# Designing a minibinder for a bacterial DUF159 family protein

The target is a DUF159 family protein from bacteria.

Target sequence: MCGGVFYRANGKDARVYFPNPKATLPVSRKDGSVILLPWGRRKVQAGALPLGGWARLDSIYAGRWDRWFPVPVKLPVLQFMEKDVEGGTHWFDLTTGKWIQGLVARDQHEQRVYVVTVEPEREDAVHDRWPRILS

Starting binder sequence: NEFLAGIDFDRVESLIADGNLADMEAFFSTLSREQLEALLEFFYAPQRMLFRLAGASEEDSEEEEAIWGFGDEGGEKAFNFYQALTQYIESQ

A model of the two together, with the target as the first chain:
Amino acid sequence: MCGGVFYRANGKDARVYFPNPKATLPVSRKDGSVILLPWGRRKVQAGALPLGGWARLDSIYAGRWDRWFPVPVKLPVLQFMEKDVEGGTHWFDLTTGKWIQGLVARDQHEQRVYVVTVEPEREDAVHDRWPRILS
Amino acid sequence: NEFLAGIDFDRVESLIADGNLADMEAFFSTLSREQLEALLEFFYAPQRMLFRLAGASEEDSEEEEAIWGFGDEGGEKAFNFYQALTQYIESQ
């Protein structure tokens, strides 16, 4: 699963890892601006939104996210990171014109963004879940 | 869904546009439990499909992004109505 991203937003570069409770992801708005939202939820964080940083596309289709009013968003990141089964870190570039799909979940108290994941289409993928990359 | 046939969707559309919580609750009070649950599902099914369409060709996704873009007024109005409906159902 995508455990880290690299992005440039609002004049700054950021390399962000999910285990950091302050981790944020960039989210594109319709007007072209970029806002930062909390990346998922960890066990040390209060709230009712789902634990983790990822949303499986098949779970979304099955209606398992419905109660959090899921909204698809673009995550304008430049790179993402995966760990292999041995714990090795691999960074992957997104080519120009491609983006990762996110899910913004919300309730009456907060909103958080999750990386939408799919089964990898690449046979050389290092993990069995991959960020959904669109163009 | 047979329970949707009795729902005044012109009124629903007006309630979403106006955003008045008291008017929403008055409307919900005229519906049966089955109608309320059917209305809630009516919102969920299209929401799931947004993910498919948001990843579609540029032609398809451009229209869908405009309608369901994060942070736009239409999306906020839809969320407000959905939230009021959910809270009403839970309070019953």
């Amino acid at each position: 699963m995508c455990g880290g991203v690299f992005y440039r937003a609002n004049g700054k570069d950021a390399r962000v890892y999910f285990p950091n409770p302050k981790a944020t992801l960039p989210v594109s708005r319709k007007d072209g601006s970029v806002i930062l939202l909390p990346w998922g939820r960890r066990k040390v964080q209060a709230g009712a939104l789902p634990l983790g940083g990822w949303a499986r596309l098949d779970s979304i289709y099955a209606g398992r996210w419905d109660r959090w009013f899921p909204v698809p968003v673009k995550l304008p990141v430049l790179q993402f990171m995966e760990k292999d089964v041995e714990g090795g870190t691999h960074w992957f570039d997104l080519t120009t014109g491609k983006w990762i799909q996110g899910l913004v979940a919300r309730d009456q108290h907060e909103q958080r963004v999750y990386v939408v994941t799919v089964e990898p289409e690449r046979e050389d993928a290092v993990h069995d879940r991959w960020p959904r990359i669109l163009s | 869904n047979e329970f949707l046939a009795g729902i005044d969707f012109d009124r629903v559309e007006s309630l979403i546009a106006d955003g008045n919580l008291a008017d929403m609750e008055a409307f919900f009070s005229t519906l049966s439990r089955e109608q309320l649950e059917a209305l809630l599902e009516f919102f969920y099914a299209p929401q799931r499909m947004l993910f498919r369409l948001a990843g579609a060709s540029e032609e398809d996704s451009e229209e869908e992004e405009a309608i369901w873009g994060f942070g736009d007024e239409g999306g906020e109005k839809a969320f407000n109505f959905y939230q009021a409906l959910t809270q009403y159902i839970e309070s019953q």

All structures and outcomes here are model predictions, and none has been tested experimentally.

## 1. E2P

The first mutation, E2P, replaces a glutamate in the binder's first helix that has no lasting contact with the target. The predicted hold is neither tighter nor looser. Proline makes no steady contact either, and the starting sequence remains the best design so far.

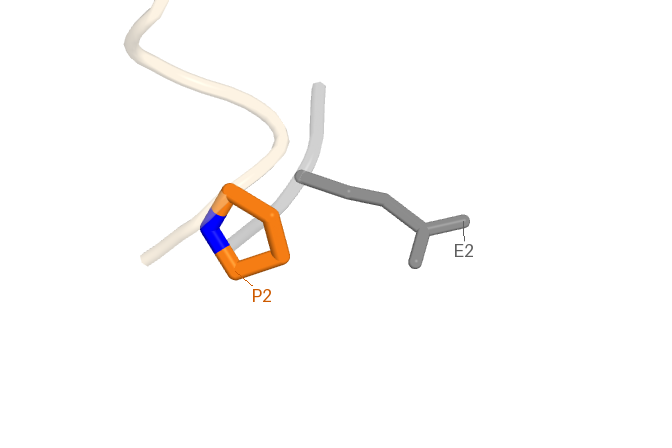
E2P has no target residue near enough to draw; close-ups show the old side chain in gray, the new one in orange and target residues in blue. In every panel, a dashed line is a polar contact in that particular model; some don't hold up in repeat predictions, and the text doesn't count them.

## 2. G71N

G71N adds a side chain to a binder loop glycine that grazes the target's R29. Next to the best design so far, this variant is predicted to bind worse. It cannot be placed reliably on the target, perhaps because the loop needs a backbone shape that glycine adopts more easily.

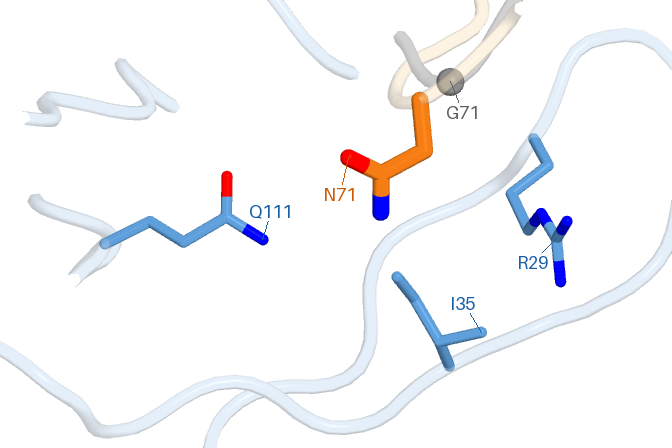
G71N beside target residues R29, I35 and Q111.

## 3. F79E

In binder helix 6, F79 rests against the target's F69, R106 and D107. The computed verdict on F79E is a large loss. No dependable binding arrangement emerges. Glutamate could in principle pair with R106, but losing the ring and bringing a negative charge near D107 probably cost more.

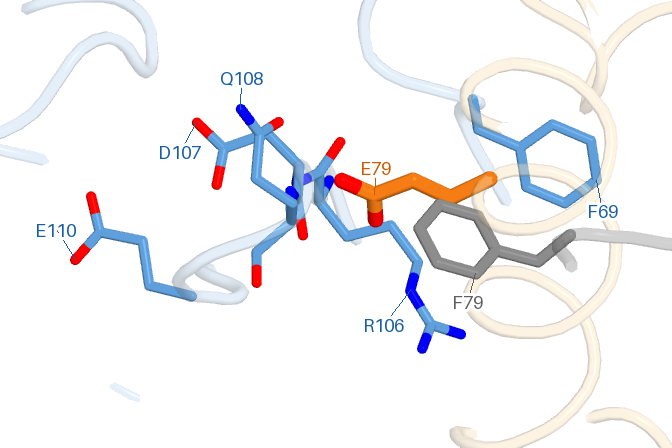
F79E, overlaid on the earlier design's pose, with target residues F69, R106 and D107.

## 4. F51M

F51, in binder helix 4, nestles among the target's I60, P70, V71, P72, L103 and V116, with a backbone hydrogen bond to R132. When F51M is introduced, the modelled complex is far weaker, and its geometry becomes uncertain. Methionine is hydrophobic too, but its flexible chain probably fills this pocket less well than a flat ring.

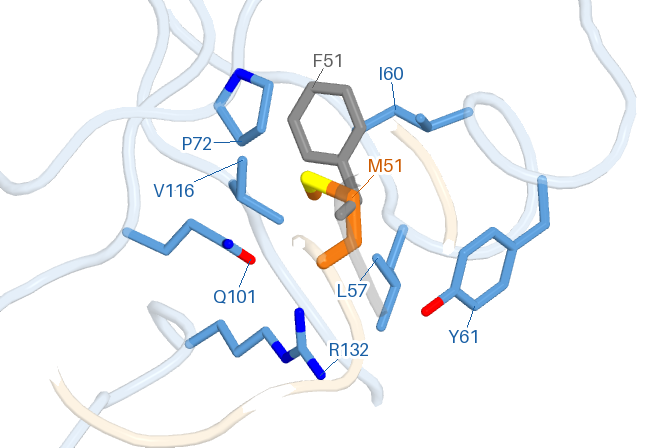
F51M among target residues I60, Y61, P72 and V116.

## 5. F51L

F51L puts a branched hydrophobic side chain in that same pocket. The predicted hold on the target is far looser, and no new contacts can be trusted. Leucine is smaller than phenylalanine, so size and shape seem to matter as well as greasiness.

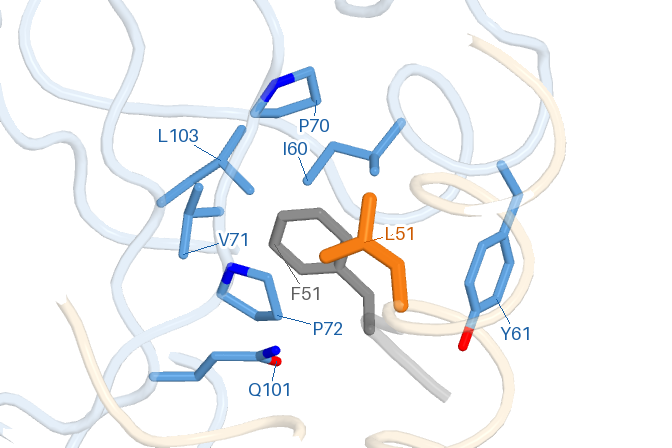
F51L with target residues I60, P70, V71, P72 and L103.

## 6. Q87R

Q87R lengthens a residue in binder helix 6 that brushes the target's Q108. The variant is expected to bind about as well as the best design so far, and is not kept. Arginine hydrogen-bonds to Q108, while the binder's F70 loses contact with the target's V73. An extra hydrogen bond need not bring a net gain.

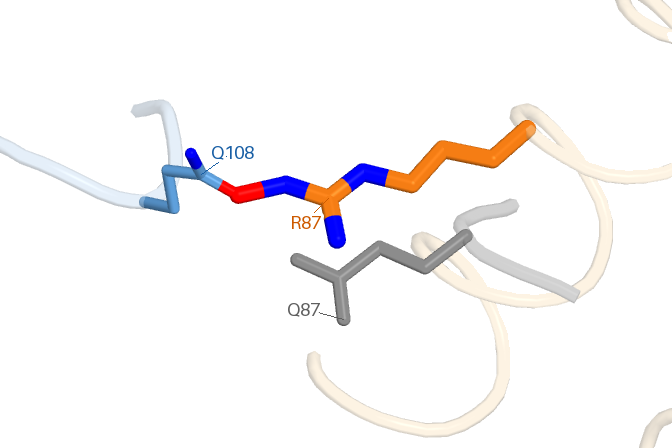
Q87R next to the target's Q108.

## 7. A54I

A54, in binder helix 4, lightly touches the target's P72, W99, Q101 and L134. A54I comes out as a predicted loss. Isoleucine only skims W99, Q101 and L134, so the added bulk buys no real packing. The contacts do not explain why it does worse.

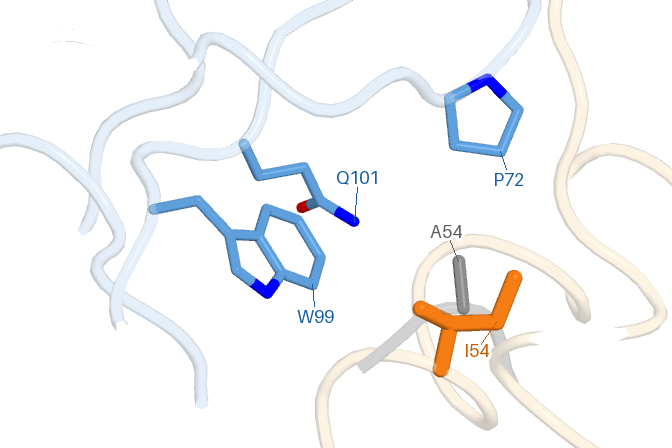
A54I near target residues P72, W99 and Q101.

## 8. F70L

The binder's loop residue F70 lies across the target's V27, R29, I35, L37, V73 and V104. With F70L, the predicted strength of the complex is essentially unchanged. Leucine packs only against V104 but gains a backbone hydrogen bond with R29, which may compensate. Phenylalanine stays.

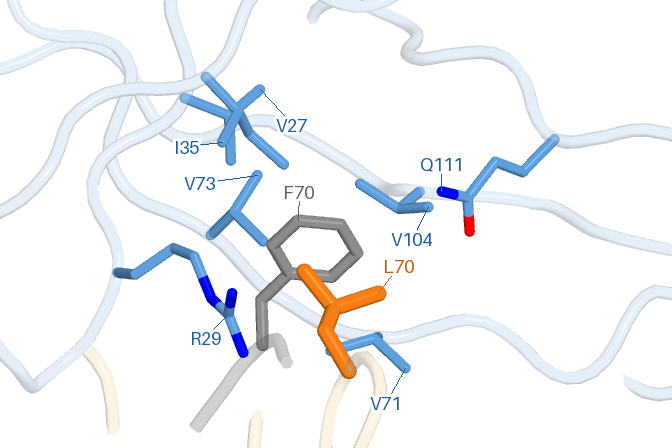
F70L with target residues V27, R29, I35 and V104.

## 9. G55V

G55V replaces a glycine in binder helix 4 that just reaches the target's L134. The computed hold is looser, with no well-defined placement. Valine's branched side chain may crowd this spot or distort the local backbone.

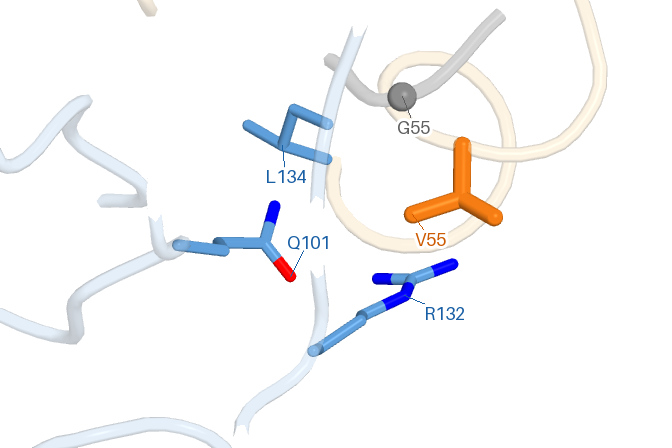
G55V beside target residues Q101, R132 and L134.

## 10. Q47W

Q47, in binder helix 4, leans on the target's P70 and hydrogen-bonds to its backbone. Compared with the best design so far, the Q47W variant is predicted to bind far worse. Its position on the target is unresolved, but a bulky, rigid indole probably cannot reproduce glutamine's hydrogen bond.

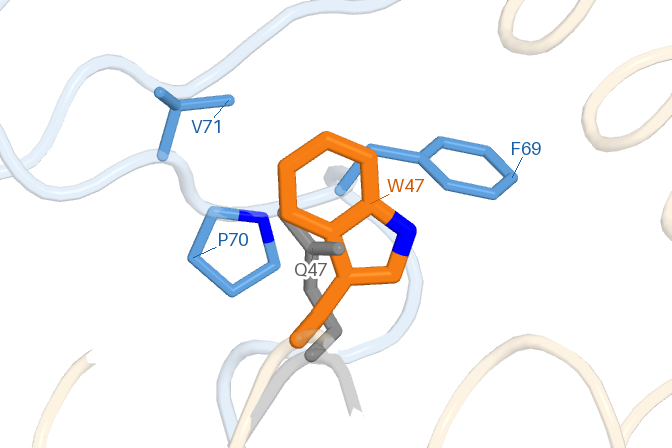
Q47W facing target residues F69, P70 and V71.

## 11. R52L

R52, also in binder helix 4, lies against the target's Y61. The modelled verdict on R52L is a loss. Leucine makes only glancing contact with the target's Y61 and R132. It probably lacks the reach, and perhaps the positive charge, that suit arginine to an aromatic ring.

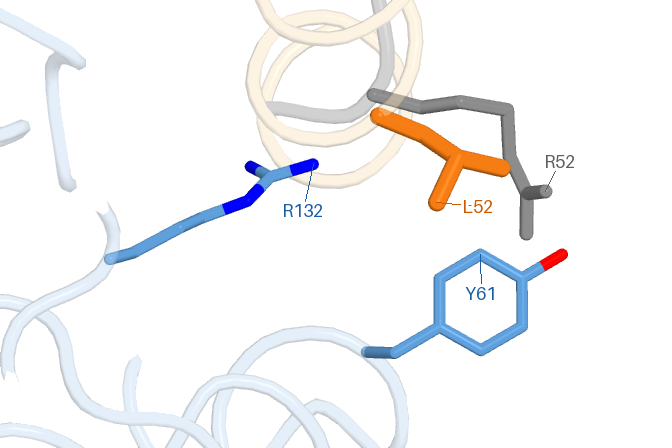
R52L with target residues Y61 and R132.

## 12. Q47F

Q47F returns to the binder glutamine that bonds to the target's P70 backbone. With this mutation, the predicted complex is far weaker and has no reliable structure. Phenylalanine's side chain has no hydrogen-bond donor, which likely accounts for part of the loss.

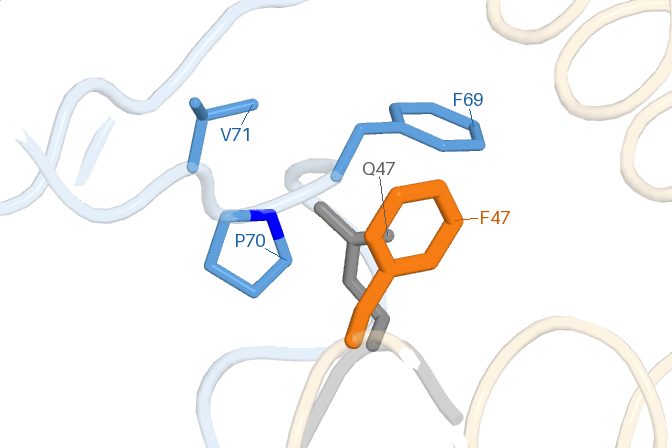
Q47F alongside target residues F69, P70 and V71.

## 13. F51R

F51R swaps the binder ring held among the target's I60, P72 and L103 for a charged side chain. The expected hold is far looser, and no convincing fit is found. Burying a charge in a hydrophobic pocket is costly, and probably compounds the loss of the ring.

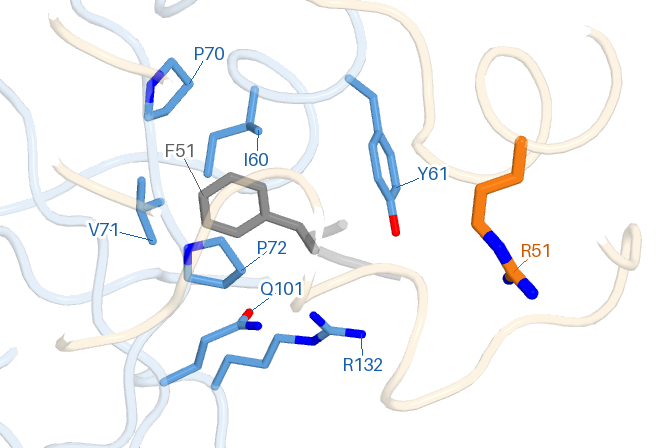
F51R, overlaid on the earlier design's pose, with target residues I60, Y61, P70 and P72.

## 14. Q47R

Q47R puts arginine in place of the binder glutamine at the target's P70. This variant and the best design so far are predicted to bind about equally well, so the starting sequence stays. Arginine keeps the hydrogen bond to the P70 backbone and packs against the target's F69. A flexible donor seems to be what both aromatic replacements lack.

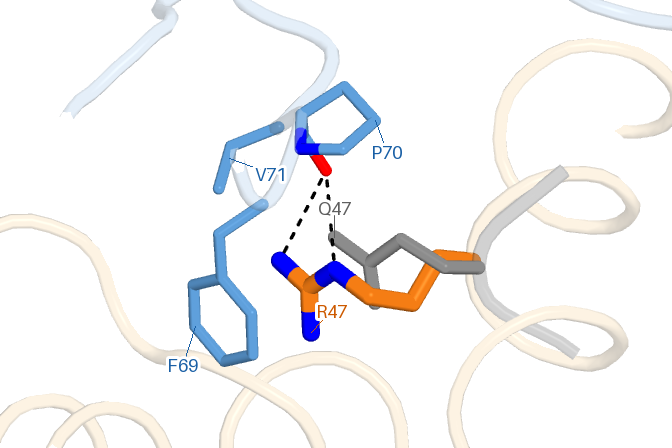
Q47R with target residues F69, P70 and V71.

## 15. Y44R

Y44, in binder helix 4, sits against the target's D66 and R67. Y44R registers a predicted gain and becomes the best design so far.

Arginine packs against D66 without a salt bridge. Its charge may still help, since the binder's E41 puts a like charge near that aspartate. Elsewhere, binder residues F51 and F70 gain contact with the target's Q101 and V71 respectively, and the binder's Y82 hydrogen-bonds to the D66 backbone. The binder's R48 loses contact with the target's Y61.

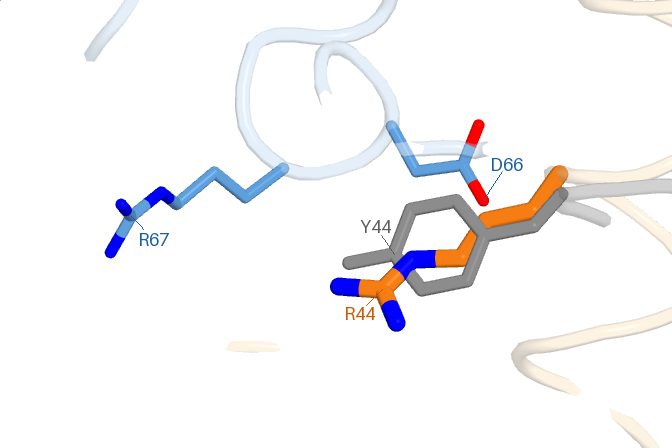
Y44R beside target residues D66 and R67.

## 16. Q83M

With Y44R carried forward, Q83 in binder helix 6 only grazes the target's D107 and Q108. When Q83M is added, the modelled complex is about as tight as before, and the mutation is dropped. Methionine merely brushes the target's R67 and Q108. The binder's R48 regains the target's Y61 while its F70 loses V71, possibly an even trade.

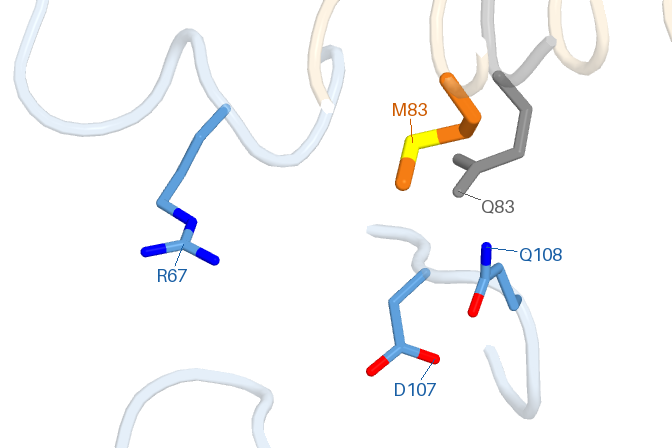
Q83M near target residues R67, D107 and Q108.

## 17. Q87I

In the best design so far, the binder's Q87 hydrogen-bonds to the target's Q108. Q87I leaves the predicted hold neither tighter nor looser, and is not kept. Isoleucine packs against Q108 instead, suggesting that the hydrogen bond is dispensable.

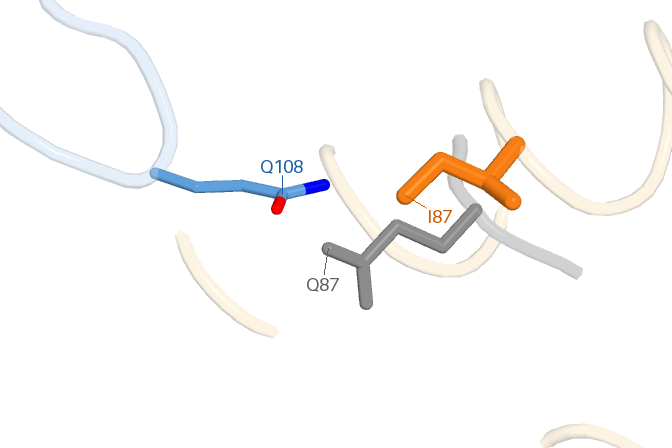
Q87I beside the target's Q108.

## 18. Q87D

Q87D gives that same partner of the target's Q108 a short, acidic side chain. The variant is computed to bind about as well as the best design so far, so glutamine stays. Aspartate scarcely reaches Q108, and the binder's F70 loses the target's V71. Position 87 appears to contribute little, whatever its chemistry.

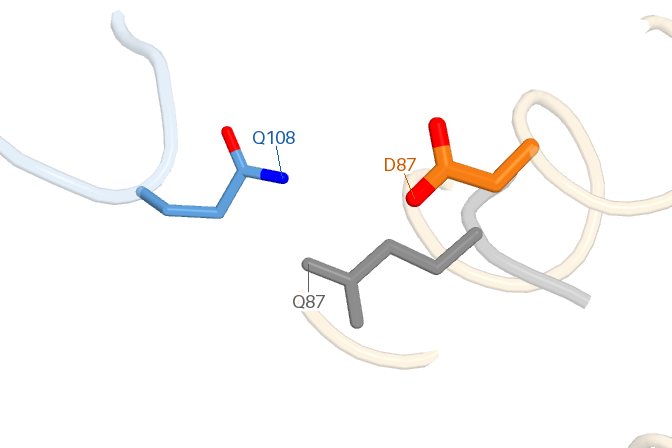
Q87D with the target's Q108.

## 19. P46R

P46 sits in binder helix 4 and has no steady contact with the target. The predicted verdict on P46R is a large gain, and it is kept alongside Y44R.

Arginine has no lasting target contact either. Its binder neighbors Q47 and R48, however, gain packing against the target's P70 and Y61 respectively, while the binder's F70 loses V71. Proline lacks the backbone NH used in helical hydrogen bonds, so replacing it may let the helix seat better. A longer-range effect of the new charge is also possible.

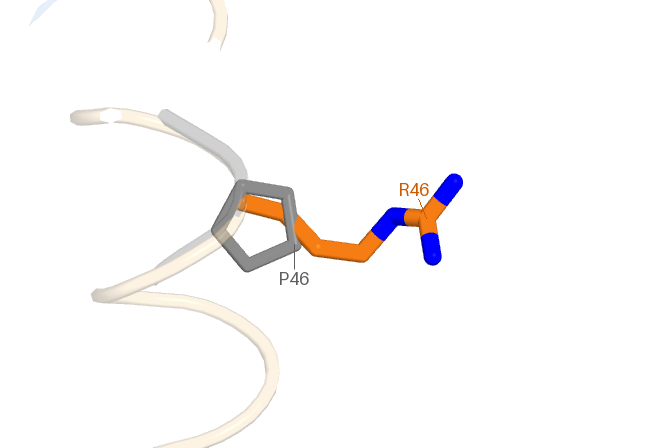
P46R, with no target residue close enough to draw.

## The final design

The best design overall is Y44R/P46R. It is predicted to bind far better than the start, with a confidently modelled interface.

Final binder sequence: NEFLAGIDFDRVESLIADGNLADMEAFFSTLSREQLEALLEFFRARQRMLFRLAGASEEDSEEEEAIWGFGDEGGEKAFNFYQALTQYIESQ

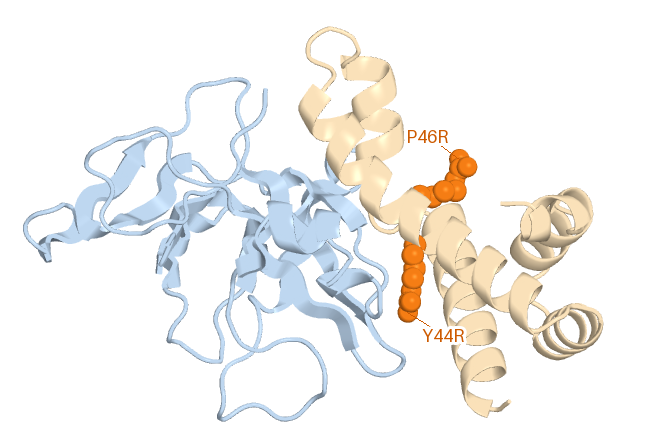
The whole final complex, with the target in pale blue, the binder in pale orange and the Y44R/P46R side chains as orange spheres.

## What this target wants from a binder

The predictions favor an interface built around binder helix 4. Position 51 wants phenylalanine for the target pocket lined by I60, P70, V71, P72 and L103. Position 47 wants a flexible donor, glutamine or arginine, for the target's P70 backbone. Arginines at 44 and 52 suit the target's D66 and Y61 respectively, and the binder's R48, never varied, forms a salt bridge with D66. At 46, arginine is favored over proline even without a direct contact.

Outside that helix, the models favor keeping the binder's F79 ring against the target's F69, R106 and D107. The binder loop accepts phenylalanine or leucine at 70 and prefers glycine to asparagine at 71. Binder residues D72 and E76 form salt bridges with the target's K30 and R106, though their importance is untested. Binder positions 83 and 87 tolerate the changes tried.

The predictions argue against replacing F51, even with methionine or leucine. They also disfavor aromatic rings at binder position 47, leucine at 52, branched bulk at 54 or 55, and an acid at 79.